Minibinder variants against a flowering-plant small ubiquitin-related modifier

The target is small ubiquitin-related modifier (SUMO) from Mesangiospermae.

Target sequence: MSGVTSQPPAEEDKKPGDQSGHINLKVKGQDGNEVFFRIKRSTQLKKLMNAYCDRQSVEINSIAFLFDGRRLRGEQTPDELEMEDGDEIDAMLHQTGGSAA

Starting binder sequence: SYYFDPEELVVVYGGAPLEEQIRGLLLFGEFMLREAAKPGVSPDYIEDGIRFMEMFFDHMARKHPGDPRLIAAKRDYDAILARLRAKLAEARQ

Modelled complex:
Amino acid sequence: MSGVTSQPPAEEDKKPGDQSGHINLKVKGQDGNEVFFRIKRSTQLKKLMNAYCDRQSVEINSIAFLFDGRRLRGEQTPDELEMEDGDEIDAMLHQTGGSAA
Amino acid sequence: SYYFDPEELVVVYGGAPLEEQIRGLLLFGEFMLREAAKPGVSPDYIEDGIRFMEMFFDHMARKHPGDPRLIAAKRDYDAILARLRAKLAEARQ
């Protein structure tokens, strides 16, 4: 028991939550626009998706977010997807039934 | 764009006006200085913030080479980074 000593409770090896660190991600739209994110590795990607869609004035369900060829879900986290600093996400507008347009 | 909780998510819109981007960078830097002063702060947390600031400033410099507003901001930017690097070194001890 440390009390007044150096090492308090269980912070050494792993820490759930705020010690998961942050990574920098870039979201590239089909128009070439880039949005840069700094996000905790434990934060659900829906926060990133919401921020991107709010800025574009579109609904979240109108954008498909792709990482490494996989469609992302809002409940996933950078940790679950093993994302690394500097990774890129493609944001693509859903087609909703137009023909060639 | 820069109004999200900086502990959870920071966002920079690459098409935003440069003055908005500069203001966001400096506000984030001041936030990081407050975080770095907290007892028990992880060195990785400070280092991640420094990396974001460097990436963000480099992005602005590439898009706006020689812009007087960015040149003027560099003094505050450099001062904040120096203080954060001192805190990083302290946290690693």

All structures and binding effects described here are computed predictions that await experimental testing.

Design 1. A16G/F52Y changes binder loop residue Ala16, which grazes target Arg55, and Phe52 in helix 2, which rests against target Asn24, Phe37 and Arg38. The design ranks far worse, so the starting binder remains the current lead. No reliable bound arrangement emerges. A looser loop or a poorly accommodated hydroxyl could be responsible.

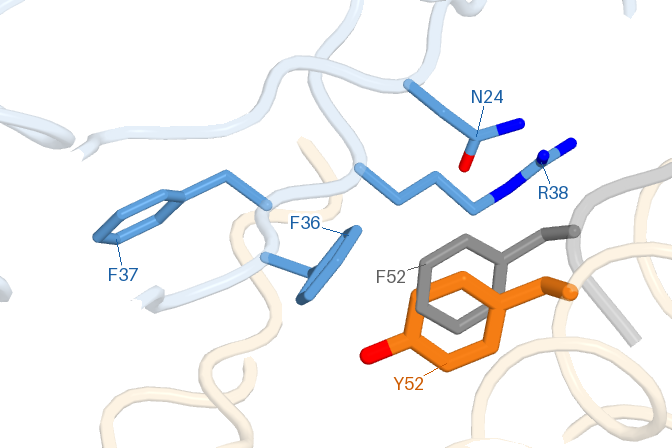
F52Y beside target Asn24, Phe36, Phe37 and Arg38, with the old side chain gray, the new one orange and target residues blue. The close-ups each come from a single predicted structure, whose polar contacts are dashed; only those that persist from model to model count as bonds in the text.

Design 2. F28A truncates a helix 1 phenylalanine that lies against target Arg38. The modelled interaction gets weaker. Ala28 has no stable target contact, although binder Asp44 and Tyr45 gain contacts with target Ser20 and Arg38, respectively. The ring probably helps hold the arginine side chain in place.

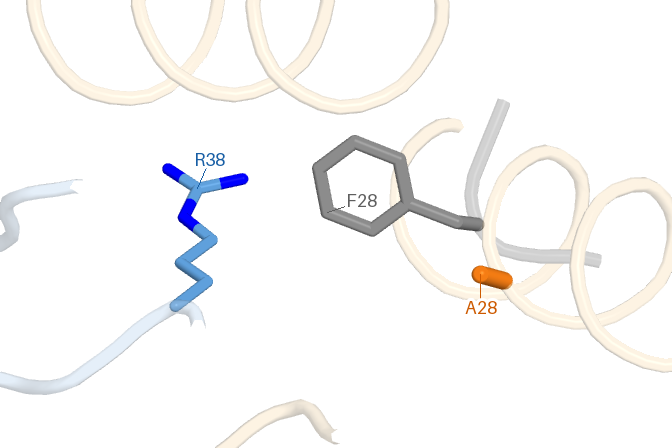
F28A beside target Arg38.

Design 3. D48T replaces a helix 2 aspartate that touches target His22 and hydrogen-bonds to its backbone. The mutation is predicted to boost binding greatly, and this design becomes the current lead. Thr48 still touches His22 and hydrogen-bonds to target Arg38 and, through its backbone, Asn24; the binder's Tyr45 backbone also bonds to Arg38. A compact, neutral hydroxyl-bearing residue may be easier to bury here than a carboxylate.

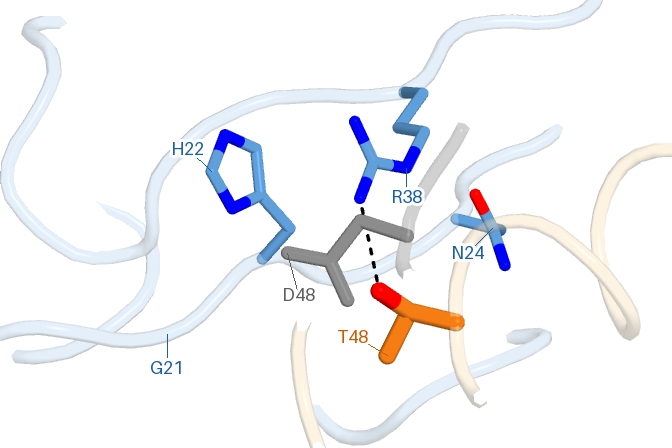
D48T with target Gly21, His22, Asn24 and Arg38.

Design 4. V10S/G14M alters Val10 in the binder's strand and Gly14 in the following loop, which pair backbone to backbone with target Arg38 and Glu34. The modelled interface deteriorates sharply. Both bonds persist and Met14 reaches target Glu34 and Phe36, but the binder shifts, losing hydrogen bonds to target Thr43 and Asn33. Serine's lower strand preference or the loss of glycine's flexibility may contribute.

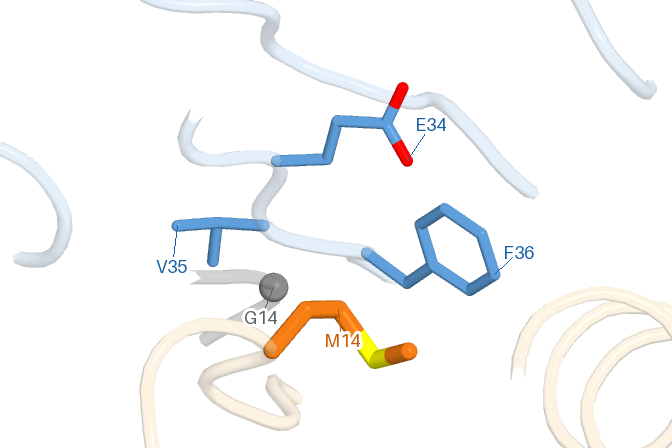
G14M with target Glu34, Val35 and Phe36.

Design 5. E7Y/Y45D changes loop residue Glu7, salt-bridged to target Lys40, and helix 2 residue Tyr45, which touches target His22 and bonds through its backbone to Arg38. The pair ranks better and is carried forward. In a shifted pose, the Tyr7 backbone bonds to His22, while Asp45 adds hydrogen bonds to His22 and a salt bridge to Arg38. This polar network may help, but neither mutation can be credited alone.

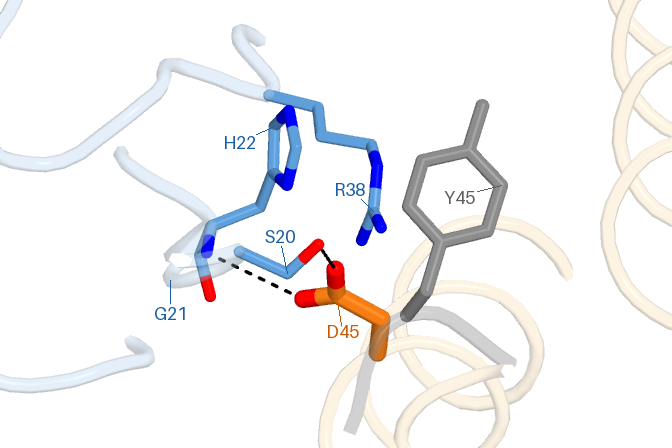
Y45D with target Ser20, Gly21, His22 and Arg38.

Design 6. R51E reverses the charge of a helix 2 arginine that forms a salt bridge with target Asp85. It is predicted to diminish binding. Glu51 sits near Asp85, presumably turning attraction into repulsion.

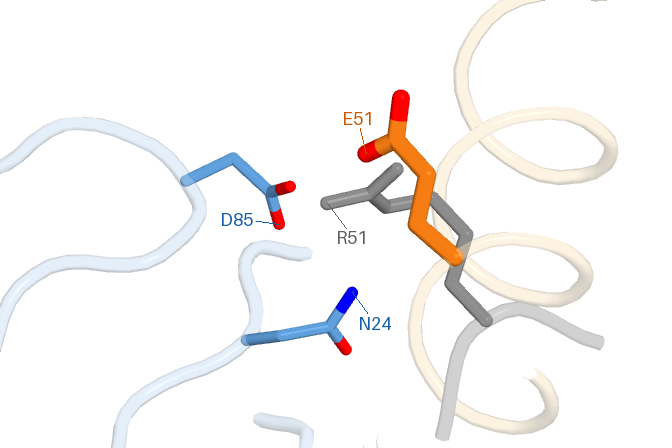
R51E beside target Asn24 and Asp85.

Design 7. V11L lengthens a strand residue that contacts target Phe37. The modelled interaction gets much weaker. Leu11 touches both Val35 and Phe37 of the target, but the binder moves, and its Tyr13 and Gly15 lose hydrogen bonds to target Ala51 and Asn33. The extra bulk probably displaces the paired strand.

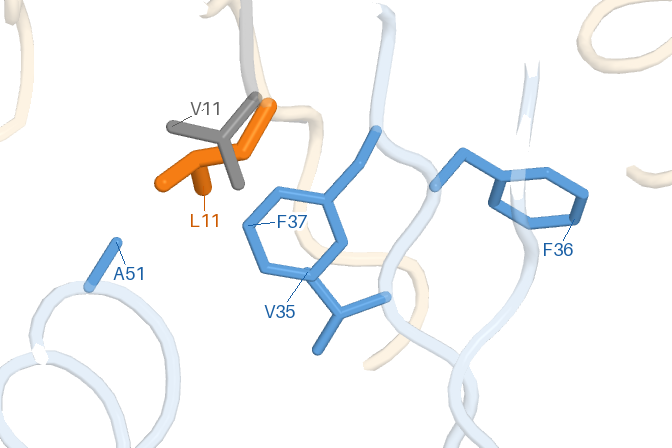
V11L with target Val35, Phe36, Phe37 and Ala51.

Design 8. R51I puts a hydrophobic residue in place of the arginine paired with target Asp85. This design ranks far worse than the current lead. Ile51 only brushes target Asn24 and Asp85, and contacts with target Ala51 and Asn33 are lost elsewhere. Losing the salt bridge likely matters, although charge alone does not explain why isoleucine fares worse than glutamate.

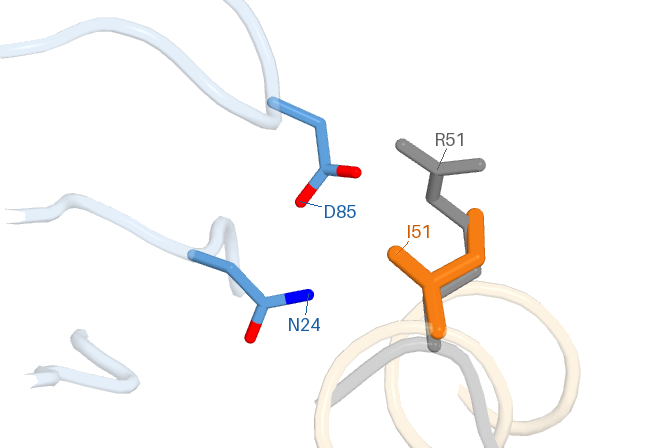
R51I beside target Asn24 and Asp85.

Design 9. V10E introduces an acid at the strand position whose backbone pairs with target Arg38. It is predicted to be severely damaging. The pairing survives, while binder His59 loses its hydrogen bond to target Glu34. The contacts explain little; glutamate may support the strand less well than β-branched valine.

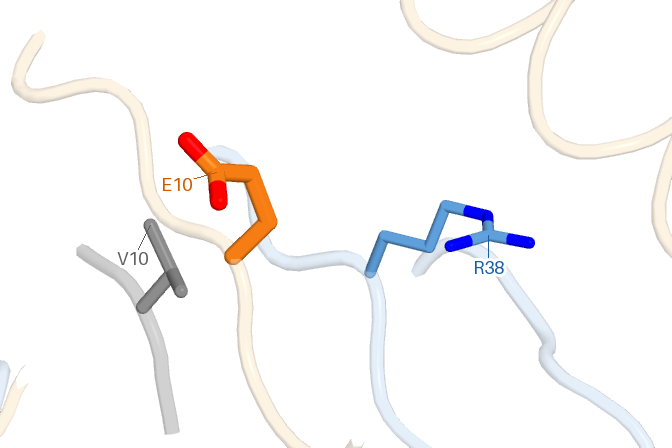
V10E beside target Arg38.

Design 10. F52V removes the helix 2 ring seated among target Asn24, Phe36, Phe37 and Arg38. The modelled interface deteriorates drastically, and the binder can no longer be placed with confidence. Valine is probably too short to fill this site.

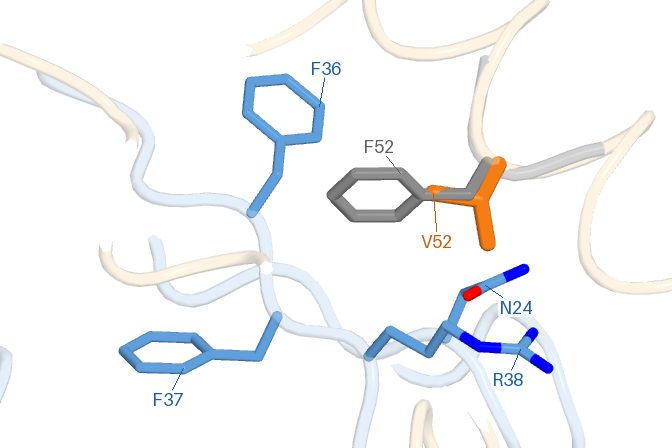
F52V, overlaid on the earlier design's pose, with target Asn24, Phe36, Phe37 and Arg38.

Design 11. T48W places an indole where binder Thr48 hydrogen-bonds to target Asn24 and Arg38. Predicted binding is greatly diminished. Trp48 leans on target His22 and Asp85 but makes neither bond, suggesting that bulk cannot substitute for threonine's close polar fit.

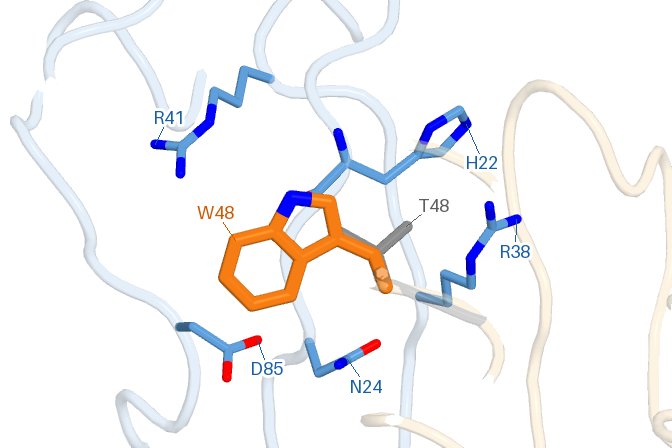
T48W, with the old binder overlaid on the new pose, beside target His22, Asn24, Arg38, Arg41 and Asp85.

Design 12. F56W enlarges a helix 2 ring that contacts target Phe36. The mutation is predicted to be tolerated, ranking about level with the current lead, and is not retained. Trp56 makes no lasting target contact, while binder Val12 now meets Phe36, which may compensate.

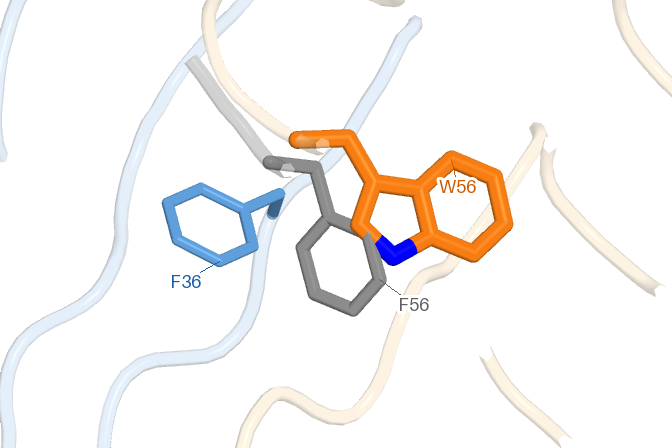
F56W beside target Phe36.

Design 13. F52Y/H59Y changes two helix 2 residues: Phe52, which contacts target Asn24, Phe36, Phe37 and Arg38, and His59, which bonds to target Glu34 and touches Phe36. The modelled interaction becomes far weaker. The pose shifts, leaving Tyr52 with only Arg38 and Tyr59 with only Phe36. Together with design 1, this casts suspicion on a hydroxyl at position 52, though neither design isolates it.

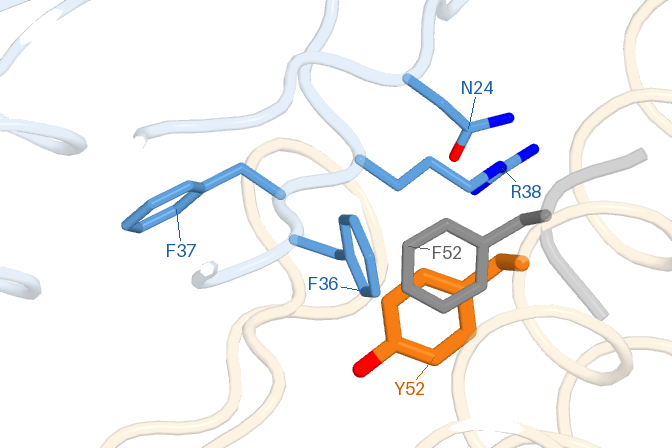
F52Y with target Asn24, Phe36, Phe37 and Arg38.

Design 14. F28L exchanges the helix 1 ring next to target Arg38 for an aliphatic side chain. The design ranks worse. The binder shifts, and Leu28, like alanine, fails to engage the target consistently. Hydrophobicity alone seems insufficient, perhaps because arginine favors an aromatic face.

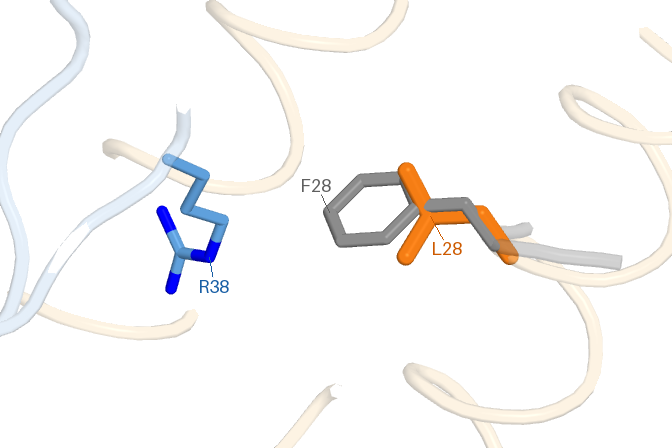
F28L beside target Arg38.

Design 15. E20W replaces a helix 1 glutamate salt-bridged to target Arg55. The modelled interface deteriorates. Trp20 finds no stable partner, and binder Tyr13 loses its packing against target Ala51. The missing charge pair is the likely cause.

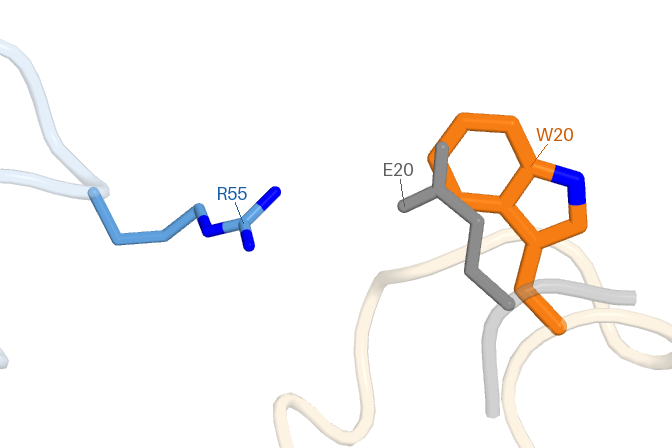
E20W beside target Arg55.

Design 16. F56L substitutes leucine for the binder ring at position 56, which touches target Phe36. It is predicted to be advantageous and joins the current lead. Leu56 keeps the Phe36 contact, while binder Glu8 and Thr48 gain hydrogen bonds to target Thr43 and the His22 backbone; binder Tyr13 loses packing against target Ala51. The smaller side chain may let the helix settle more comfortably.

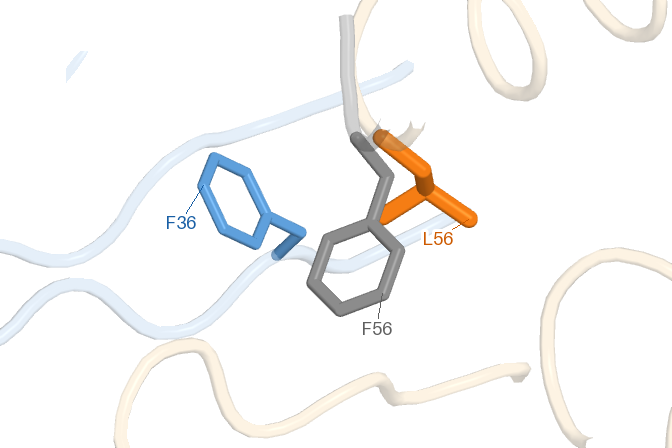
F56L beside target Phe36.

Design 17. M32Y/L56E alters helix 1 residue Met32, in marginal contact with target Arg38, and Leu56, which rests on target Phe36. The combination is predicted to be highly damaging and yields no dependable pose. A charge against Phe36 is plausibly unfavorable, but crowding by Tyr32 cannot be excluded.

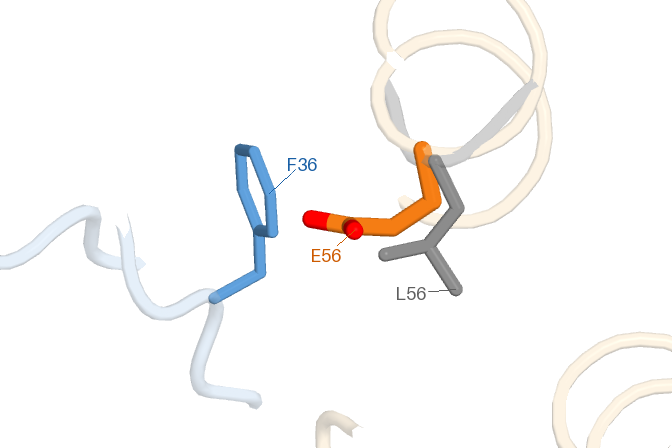
L56E, overlaid on the earlier design's pose, beside target Phe36.

Design 18. V10T introduces a hydroxyl at the strand residue paired with target Arg38. The modelled interaction is essentially unchanged, and valine stays. The backbone bond holds; binder Tyr7 gains contact with target Lys40, while Thr48 loses hydrogen bonds involving target His22 and Arg38. Set beside the serine and glutamate variants, this suggests that β-branching matters here.

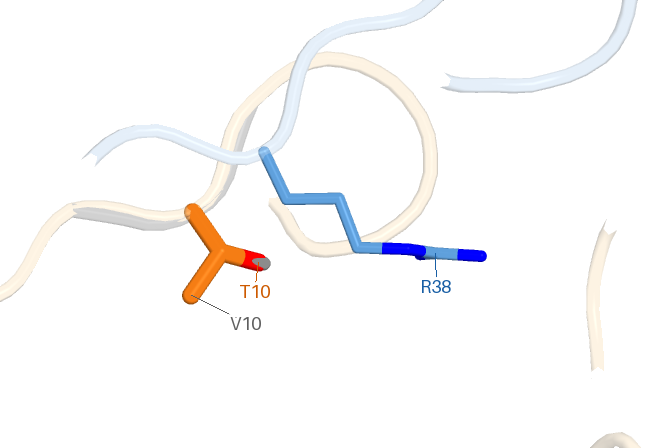
V10T beside target Arg38.

Design 19. D45K reverses the charge of binder Asp45, which hydrogen-bonds to target His22 and, through its backbone, Arg38. The design ranks about the same and is not adopted. Lys45 keeps only the backbone bond to Arg38. The acid thus appears dispensable, and the gain in design 5 may instead reflect E7Y or the removal of Tyr45.

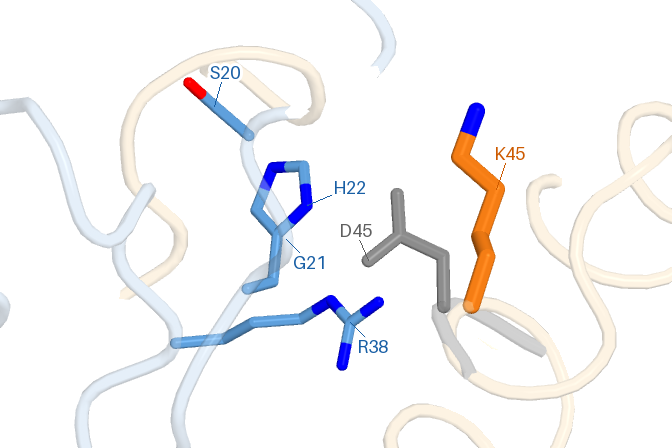
D45K with target Ser20, Gly21, His22 and Arg38.

Design 16, carrying E7Y/Y45D/D48T/F56L, is the best overall. It ranks far better than the starting binder, and its interface is predicted with confidence.

Final binder sequence: SYYFDPYELVVVYGGAPLEEQIRGLLLFGEFMLREAAKPGVSPDDIETGIRFMEMLFDHMARKHPGDPRLIAAKRDYDAILARLRAKLAEARQ

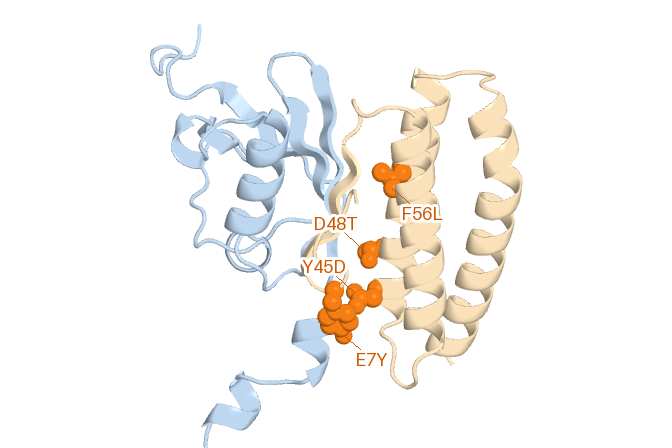
The final complex, with the target pale blue, the binder pale orange and side chains that differ from the start as orange spheres.

The predictions favor a binder that extends the target's β-sheet, with the backbones of binder residues 8, 10, 12 and 14 pairing with target Lys40, Arg38, Phe36 and Glu34. Along this strand, Leu9, Val11 and Tyr13 cover a largely hydrophobic surface that includes target Val35, Phe37 and Ile39. Position 10 suits β-branched valine or threonine, and position 11 prefers valine to leucine.

From the binder's helices, the models favor Phe52 against target Asn24, Phe36, Phe37 and Arg38, Phe28 against Arg38, and a moderately sized hydrophobic residue, Leu56, against Phe36. Small, polar Thr48 links target His22, Asn24 and Arg38, whereas binder position 45 accepts either charge. Binder Arg51 and Glu20 complement target Asp85 and Arg55. The predictions argue against breaking these charge pairs, removing the rings at binder positions 28 and 52, adding bulk at 11 or 48, or placing glutamate at 10.